Antibody substitutions against a kinase association-domain protein

The target is calcium/calmodulin-dependent protein kinase II association-domain domain-containing protein.

Target sequence: MILSETQQIIKIIETFFETGKTKNFAPLREIQLNDSAFSSFSDMPPYDLKDYTTSMVLEELRFVSISDYDYQIKNPKISIFGETAIVAFELQQKGMLVDNKAYTGEYITIQGRATFVLVKKPTWKIVHIHLSKIKE

Starting antibody Fv, with heavy (HC) and light (LC) chains each numbered sequentially: VH: QVQLVQSGAEVKKPGASVKVSCKASGYNPRYTSTNWMRQAPGQGLEWMGWIAWNSRKTTYADKFQGRVTFTLDTSISTAYMELSRLRSDDTAVYYCARDDIFPYDLDYWGQGTLVTVSS VL: DVVMTQSPLSLPVTLGQPASISCRSSQSLQYSNGINFLHWYLQKPGQSPQLLIYLGLLRYSGVPDRFSGSGSGTDFTLKISRVEAEDVGVYYCMQGFKSRDTFGQGTKLEIK

In silico complex, binder last:
């Protein structure tokens, strides 16, 4: 099946968050550009700007730490400029954040905004992520 | 700012008990645990155990089981470590440290409390 | 309990030279897909320990990029690309994978 450029891009965004549900993290490295140009901001600590290596470790740890993870992408806007794309949307995330040492958990809900920047090389790959919280 | 402030140095005789406090500030301790370590003069770090703030569950290192008790006072955000039946080889600096739920382990430490056990 | 073994235990280094510290665990510290619950701490003279490297390879906030961590499973390394005077102290690896934390014996780094 041949997907449009827009369909390919939204599939990549969905794949990113679906790894939090499936706990199969191999796709994270496949959809993100392994390059010094990669950067990300997270909606969970640490909040500083991260490179590829740091992002891969913390994305996996974050998703592994939230059991019963679920998400909702709302009002996505996809803008394509040649071989660059910008995707902006509202994001709800929820699940049980598990404390590995104390064997306890806290149910969390994160309401926020997301921006993903992708480049085509030669398939679409994420080059930047910005996740932020909307305060309660 | 995140800070752990411990009680001052103590001198004890063999057979006595000591209770060291660790006051947390600059964060909500509810979803964290407090770990206790000690360091005898010239020696390495030795883990004594931890207490979880929300559940009050404790884990004690086998070496200290039966001699150490961890407690919390949530009204003043303070953790306590009490070590009983002190011996001269319990002379050490005692540290508390915070273990956050994500992503760090022992990212903030108290300044240390010297406990000297001598006859 | 997981036993952590460091080498060397004493590491004299000339200013500006690289340094390397090894840490081995009696059990794998790998959680899944390359996450390793291994952390490195520096205790400078007269100070409390401070976190340097977490999850085997990530630098804690404010740690200079001359510090790097590597390894996985049971075998881990801390490297300092160019030792400075402020790097003097005792380095500890610590496993946080099991509910019972354990430290290596420590590696004393000195300027020589």
């Amino acid at each position: 099946m041949i997907l449009s450029e827009t369909q390919q891009i939204i599939k990549i965004i969905e794949t990113f968050f679906e790894t939090g549900k499936t706990k199969n993290f191999a796709p994270l490295r496949e959809i993100q550009l392994n390059d010094s140009a990669f950067s990300s901001f997270s909606d969970m600590p640490p909040y500083d700007l991260k490179d590829y290596t740091t992002s891969m470790v913390l994305e996996e740890l974050r998703f592994v730490s939230i059991s019963d993870y679920d998400y909702q992408i709302k009002n996505p806007k996809i803008s394509i400029f040649g071989e660059t794309a910008i995707v902006a949307f509202e994001l709800q995330q929820k699940g049980m954040l598990v404390d590995n040492k104390a064997y306890t958990g806290e149910y969390i809900t994160i309401q926020g905004r997301a921006t993903f920047v992708l480049v085509k090389k030669p398939t679409w790959k994420i080059v930047h992520i910005h996740l932020s919280k909307i305060k309660e | 700012q995140v800070q752990l402030v411990q009680s001052g140095a103590e001198v004890k005789k063999p057979g006595a008990s000591v209770k060291v406090s660790c006051k947390a500030s600059g964060y909500n301790p509810r979803y964290t645990s407090t770990n206790w370590m000690r360091q005898a003069p010239g020696q390495g770090l030795e883990w004594m155990g931890w207490i979880a703030w929300n559940s009050r569950k404790t884990t004690y290192a086998d070496k200290f089981q039966g001699r150490v008790t961890f407690t919390l006072d949530t009204s003043i955000s303070t953790a306590y470590m009490e070590l009983s039946r002190l011996r001269s080889d319990d002379t050490a600096v005692y540290y508390c440290a915070r273990d956050d739920i994500f992503p760090y382990d022992l990212d903030y430490w108290g300044q240390g409390t010297l406990v000297t056990v001598s006859s | 309990d997981v036993v952590m073994t460091q080498s060397p235990l004493s590491l004299p280094v000339t200013l500006g030279q690289p340094a390397s510290i090894s840490c081995r665990s009696s059990q794998s510290l790998q959680y899944s897909n390359g996450i390793n619950f291994l952390h490195w701490y520096l205790q400078k003279p007269g100070q409390s320990p401070q976190l340097l490297i977490y999850l085997g390879l990530l630098r804690y906030s404010g740690v200079p990029d001359r510090f790097s961590g590597s390894g996985s499973g049971t075998d881990f390394t801390l490297k300092i690309s160019r030792v400075e005077a402020e790097d003097v102290g005792v380095y500890y690896c610590m496993q946080g994978f099991k509910s019972r934390d354990t430290f290596g014996q420590g590696t004393k780094l000195e300027i020589k």

All structures and binding effects here are computed predictions, and none comes from an experiment.

1. Q: HC W50 rests against target K101 and A102, and LC S32 hydrogen-bonds to target E60. What follows from W to P at HC position 50 with S to A at LC position 32?
A: The variant ranks about level with the starting design, which remains the template, the best design so far. HC P50 has no lasting target contact and LC A32 only grazes E60, while LC Y31 picks up target L61. Neither original side chain seems essential.

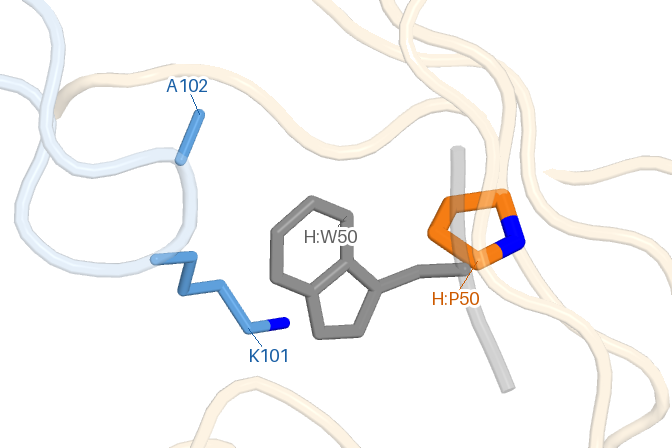
W to P at HC position 50, with the old side chain gray, the new one orange, and target K101 and A102 blue. Each close-up shows one of several predicted models, with close polar atoms joined by dashes; only those that persist from model to model count as bonds in the text.

2. Q: HC Y31 lies against target E106 and hydrogen-bonds to it. How does Y to N at HC position 31 fare?
A: It ranks about the same. Asparagine keeps these interactions, suggesting that a smaller hydrogen-bond donor can serve this carboxylate.

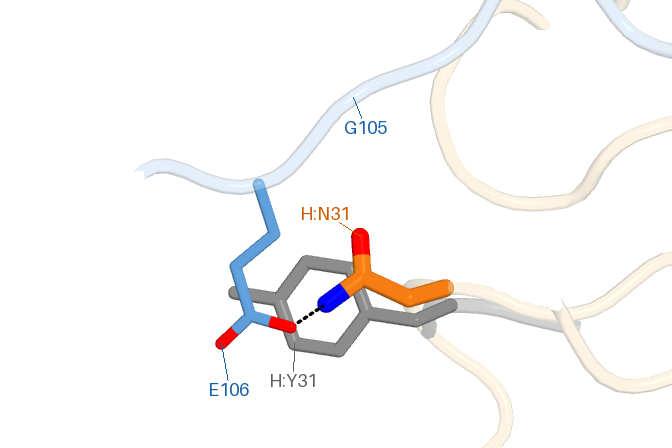
Y to N at HC position 31, beside target G105 and E106.

3. Q: HC Y31 engages target E106, while HC F102 touches target M44, P45, L61 and R62. What about Y to H at HC position 31 with F to I at HC position 102?
A: The pair ranks better and becomes the template. HC H31 keeps the E106 bond and reaches target L97, and HC I102 settles against target L61 and S65. HC Y104 gains contacts with target D99, N100 and K101, while HC I101 leaves L97 and HC P103 leaves target P45 and P46. The loop may sit more favorably, but neither substitution can be credited alone.

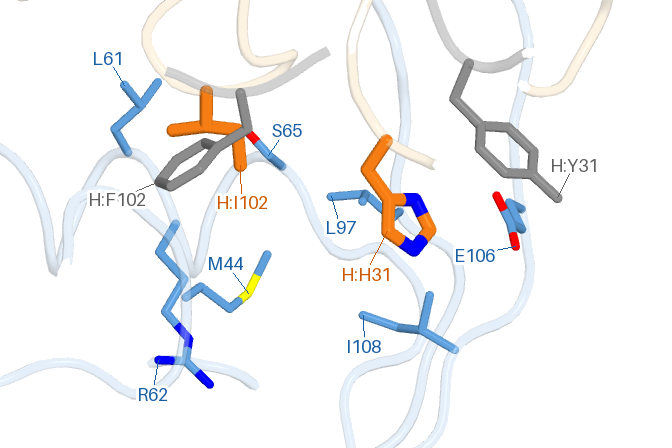
Y to H at HC position 31 and F to I at HC position 102, near target L61, S65, L97 and E106.

4. Q: HC Y104 hydrogen-bonds to target D99 and the N100 backbone, and leans on target K101. What does Y to F at HC position 104 do?
A: The ranking hardly moves. Phenylalanine loses the hydrogen bonds but stays against K101. HC I101 regains target L97 and LC S99 meets K101, which may offset the missing hydroxyl.

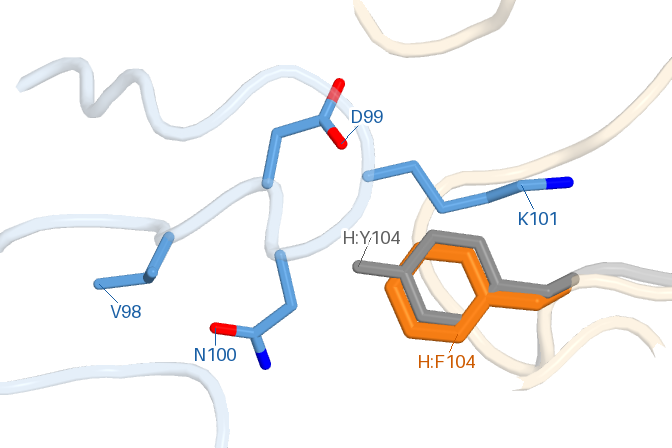
Y to F at HC position 104, beside target D99, N100 and K101.

5. Q: HC I101 touches target D99. How does I to L at HC position 101 compare?
A: It ranks alongside the template. Leucine makes the same contact, so the branching pattern appears unimportant here.

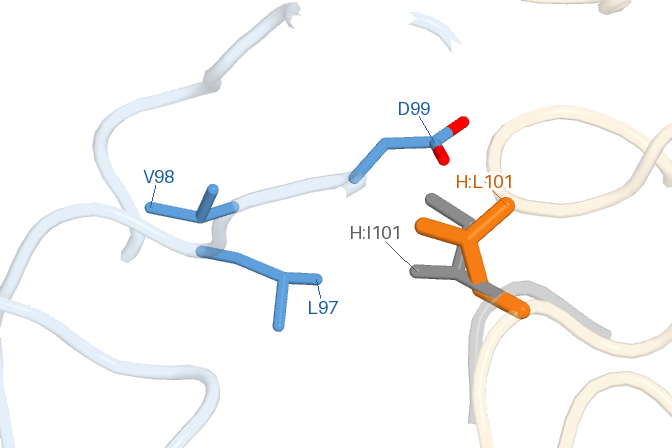
I to L at HC position 101, near target L97, V98 and D99.

6. Q: HC R30 forms a salt bridge with target E106, and LC L58 lies along target T53, T54 and V57. What comes of R to N at HC position 30 with L to Y at LC position 58?
A: This variant ranks far worse. No reliable bound arrangement is predicted, so its contacts cannot be read. Losing the charge pair, crowding the target helix with a ring, or both could be responsible.

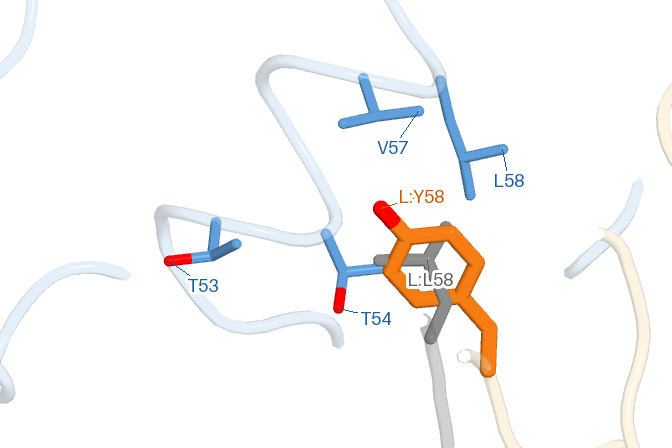
L to Y at LC position 58, near target T53, T54, V57 and L58.

7. Q: HC T34 has no consistent target contact, while HC D99 forms a salt bridge with target K101. What happens with T to S at HC position 34 and D to E at HC position 99?
A: The design ranks better, and both substitutions enter the template. HC S34 stays off the target, and HC E99 keeps the bridge. Glutamate's extra reach may suit the lysine, though its effect is not isolated. The contacts offer no clear explanation: LC Y31 loses a hydrogen bond to target N100, and LC N33 loses packing against target E60.

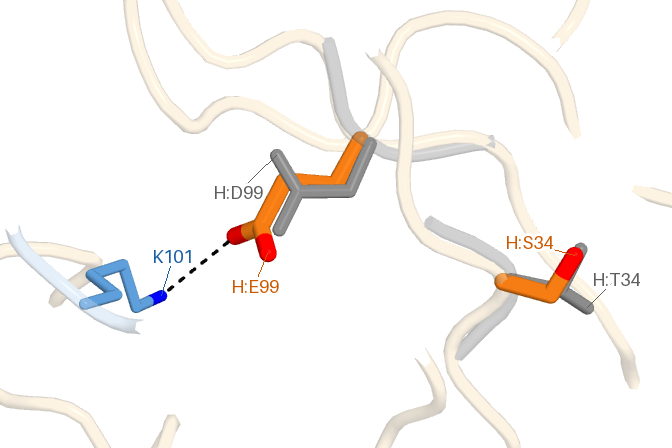
T to S at HC position 34 and D to E at HC position 99, with target K101.

8. Q: LC L55 sits against target L61, and LC S99 brushes target K101. How does L to F at LC position 55 fare with S to K at LC position 99?
A: Together they rank far worse. LC F55 spreads across target V57, L58 and L61, while LC K99 skims target K101 and Y103. HC H31 loses its bond to target E106, and LC Y31 and I35 lose helix contacts. The ring may displace its neighbors, or the added positive charge may repel K101.

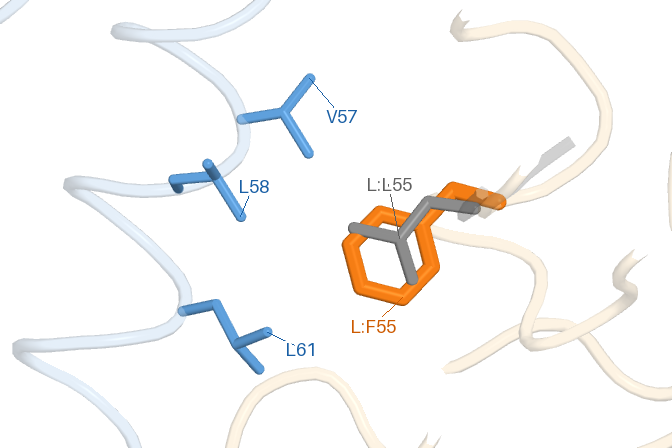
L to F at LC position 55, beside target V57, L58 and L61.

9. Q: LC Y31 covers target L61 and V64, and LC G96 just reaches target K101. What follows from Y to V at LC position 31 with G to K at LC position 96?
A: The result ranks far worse. LC V31 makes no stable contact, LC K96 puts positive charge beside K101, and HC Y104 loses its bond to target D99. Repulsion and lost packing are both plausible causes.

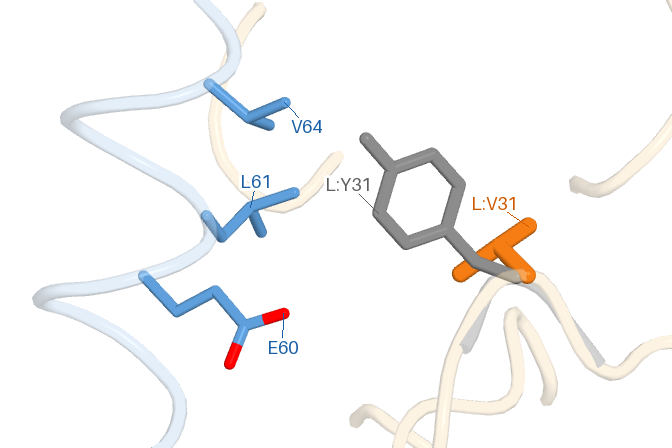
Y to V at LC position 31, near target E60, L61 and V64.

10. Q: LC S61 touches target D48. What is the effect of S to R at LC position 61?
A: The rank is essentially unchanged. Arginine touches D48 without forming a salt bridge, so its charge seems to add little.

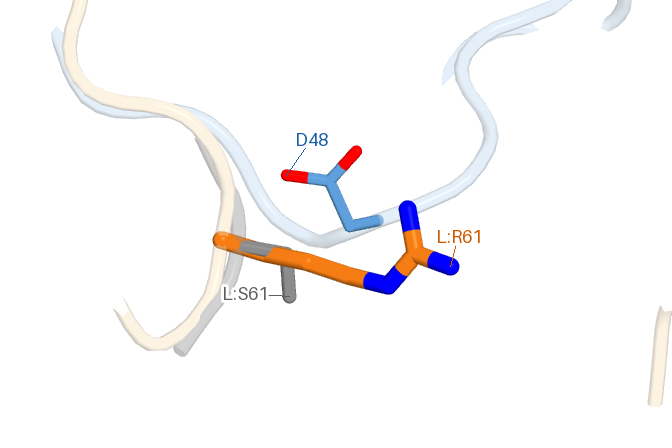
S to R at LC position 61, beside target D48.

11. Q: With LC S61 still against target D48, what does S to T at LC position 61 do?
A: It also ranks level. Threonine adds a hydrogen bond to D48, and HC H31 gains packing against target E106. The new bond may merely replace one with water.

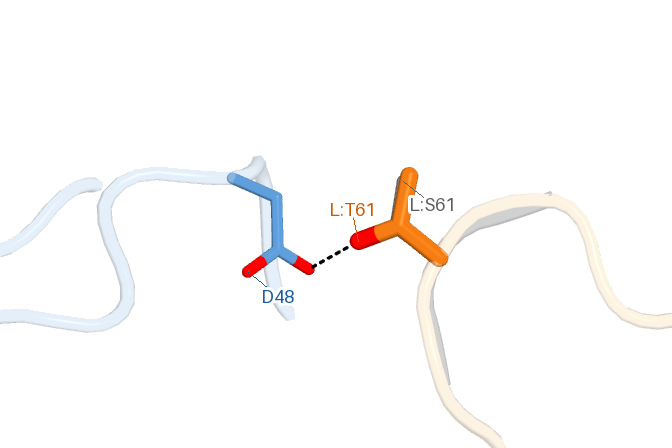
S to T at LC position 61, beside target D48.

12. Q: HC P103 makes only glancing contact with target L61. How does P to L at HC position 103 compare?
A: Leucine ranks better and joins the template. It lightly touches target P46, L58 and L61, while HC I102 gains target L97 and HC D100 leaves target P45. With such slight direct contact, the benefit may come from releasing proline's constraint on the loop backbone.

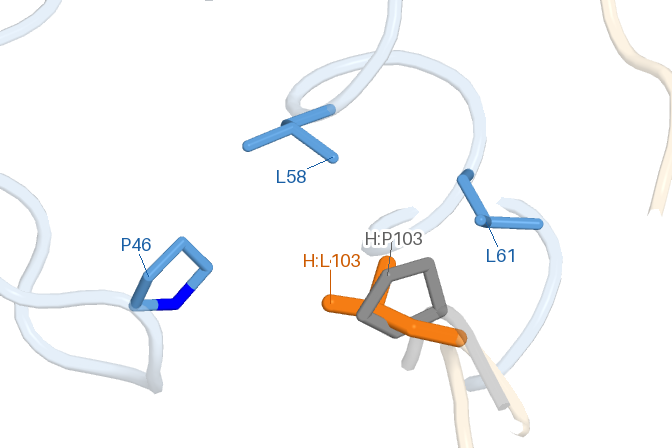
P to L at HC position 103, near target P46, L58 and L61.

13. Q: HC Y104 engages target D99, N100 and K101, and LC S61 touches target D48. What about Y to G at HC position 104 with S to T at LC position 61?
A: The ranking holds steady. Glycine gives up the tyrosine's contacts, while LC T61 stays on D48. Since threonine made little difference earlier, the ring appears dispensable despite its close involvement with the target.

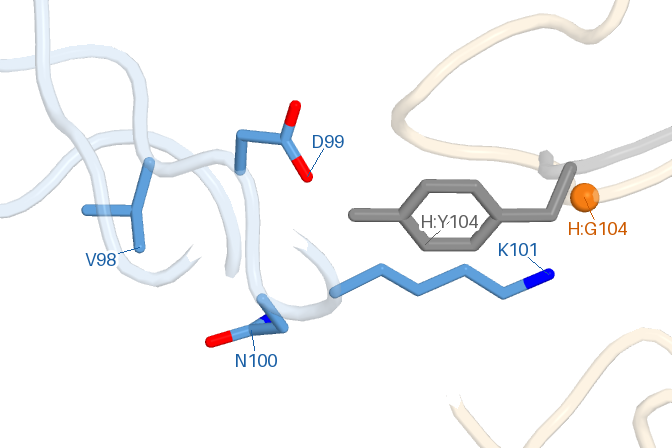
Y to G at HC position 104, near target D99, N100 and K101.

14. Q: HC Y104 meets target D99, N100 and K101, and LC L55 rests on target L61. What comes of Y to W at HC position 104 with L to I at LC position 55?
A: This pair ranks far worse. HC W104 lies against N100 and K101 without the hydrogen bonds, and LC I55 only grazes target V57. LC Y31, S32 and I35 lose helix contacts, though HC L103 closes on L61. Trial 8 also replaces LC L55, hinting that its shape matters, but tryptophan's bulk could contribute.

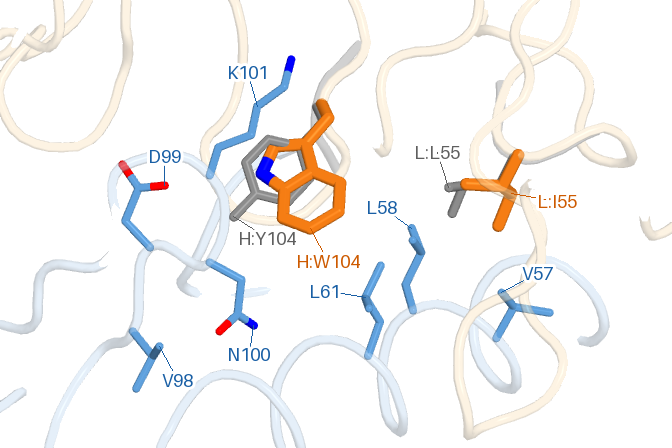
Y to W at HC position 104 and L to I at LC position 55, near target V57, L61, N100 and K101.

15. Q: LC Y31 touches target V64, and the LC G96 backbone hydrogen-bonds to target K101. What happens with Y to W at LC position 31 and G to A at LC position 96?
A: They rank about even with the template. LC W31 shifts to target N100, LC A96 scarcely reaches K101, and LC S32 and I35 lose contacts with target E60. Compared with trial 9, keeping a ring, avoiding positive charge, or both may explain the tolerance.

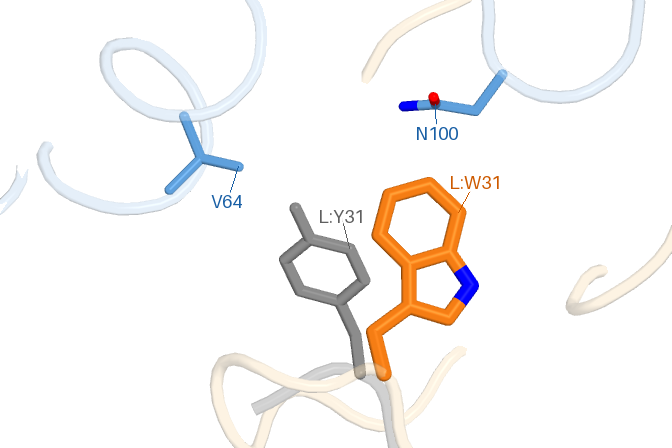
Y to W at LC position 31, near target V64 and N100.

16. Q: HC Y104 contacts target D99, N100 and K101, and LC Y31 contacts target V64. How does Y to F at both HC position 104 and LC position 31 fare?
A: There is little change in rank. HC F104 keeps only K101, while LC F31 lies against target L61 and V64. Neither hydroxyl appears necessary.

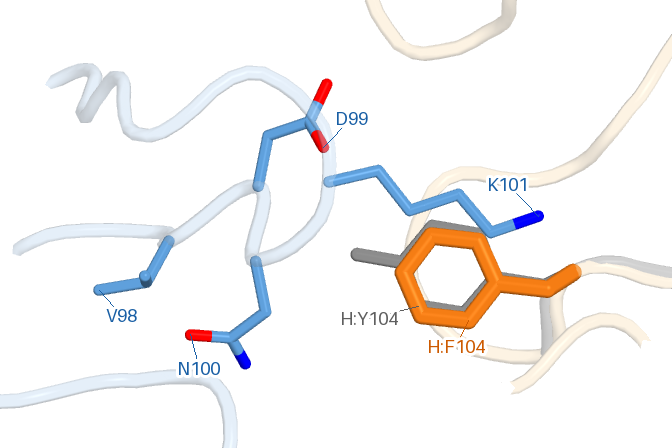
Y to F at HC position 104, with target D99, N100 and K101.

The best design is the template from trial 12, which ranks far better than the start. It carries HC H31, S34, E99, I102 and L103, with the LC unchanged.

Final sequence: VH: QVQLVQSGAEVKKPGASVKVSCKASGYNPRHTSSNWMRQAPGQGLEWMGWIAWNSRKTTYADKFQGRVTFTLDTSISTAYMELSRLRSDDTAVYYCAREDIILYDLDYWGQGTLVTVSS VL: DVVMTQSPLSLPVTLGQPASISCRSSQSLQYSNGINFLHWYLQKPGQSPQLLIYLGLLRYSGVPDRFSGSGSGTDFTLKISRVEAEDVGVYYCMQGFKSRDTFGQGTKLEIK

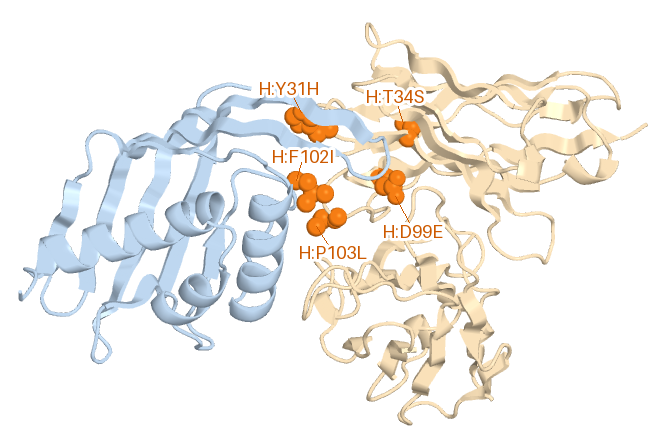
The final complex, with the target pale blue, the binder pale orange, and side chains that differ from the start as orange spheres.

The predictions favor acidic partners for target K101, supplied by HC E99 and LC D101, with a small residue at LC position 96. At target E106, the favored design offers a positive charge from HC R30 and hydrogen bonds from HC H31 and N54. Along the target helix from T54 to S65, it presents mostly nonpolar side chains: LC I35, F37, L55 and L58, an aromatic ring at LC position 31, and HC I102. Leucine is favored over proline at HC position 103, the only gain traced to a single substitution.

The predictions argue against adding lysines near target K101 and against replacing LC L55 or L58, although each warning rests on paired substitutions. They leave more freedom at LC position 61 and at HC position 104, where tyrosine, phenylalanine and glycine are tolerated but tryptophan remains suspect.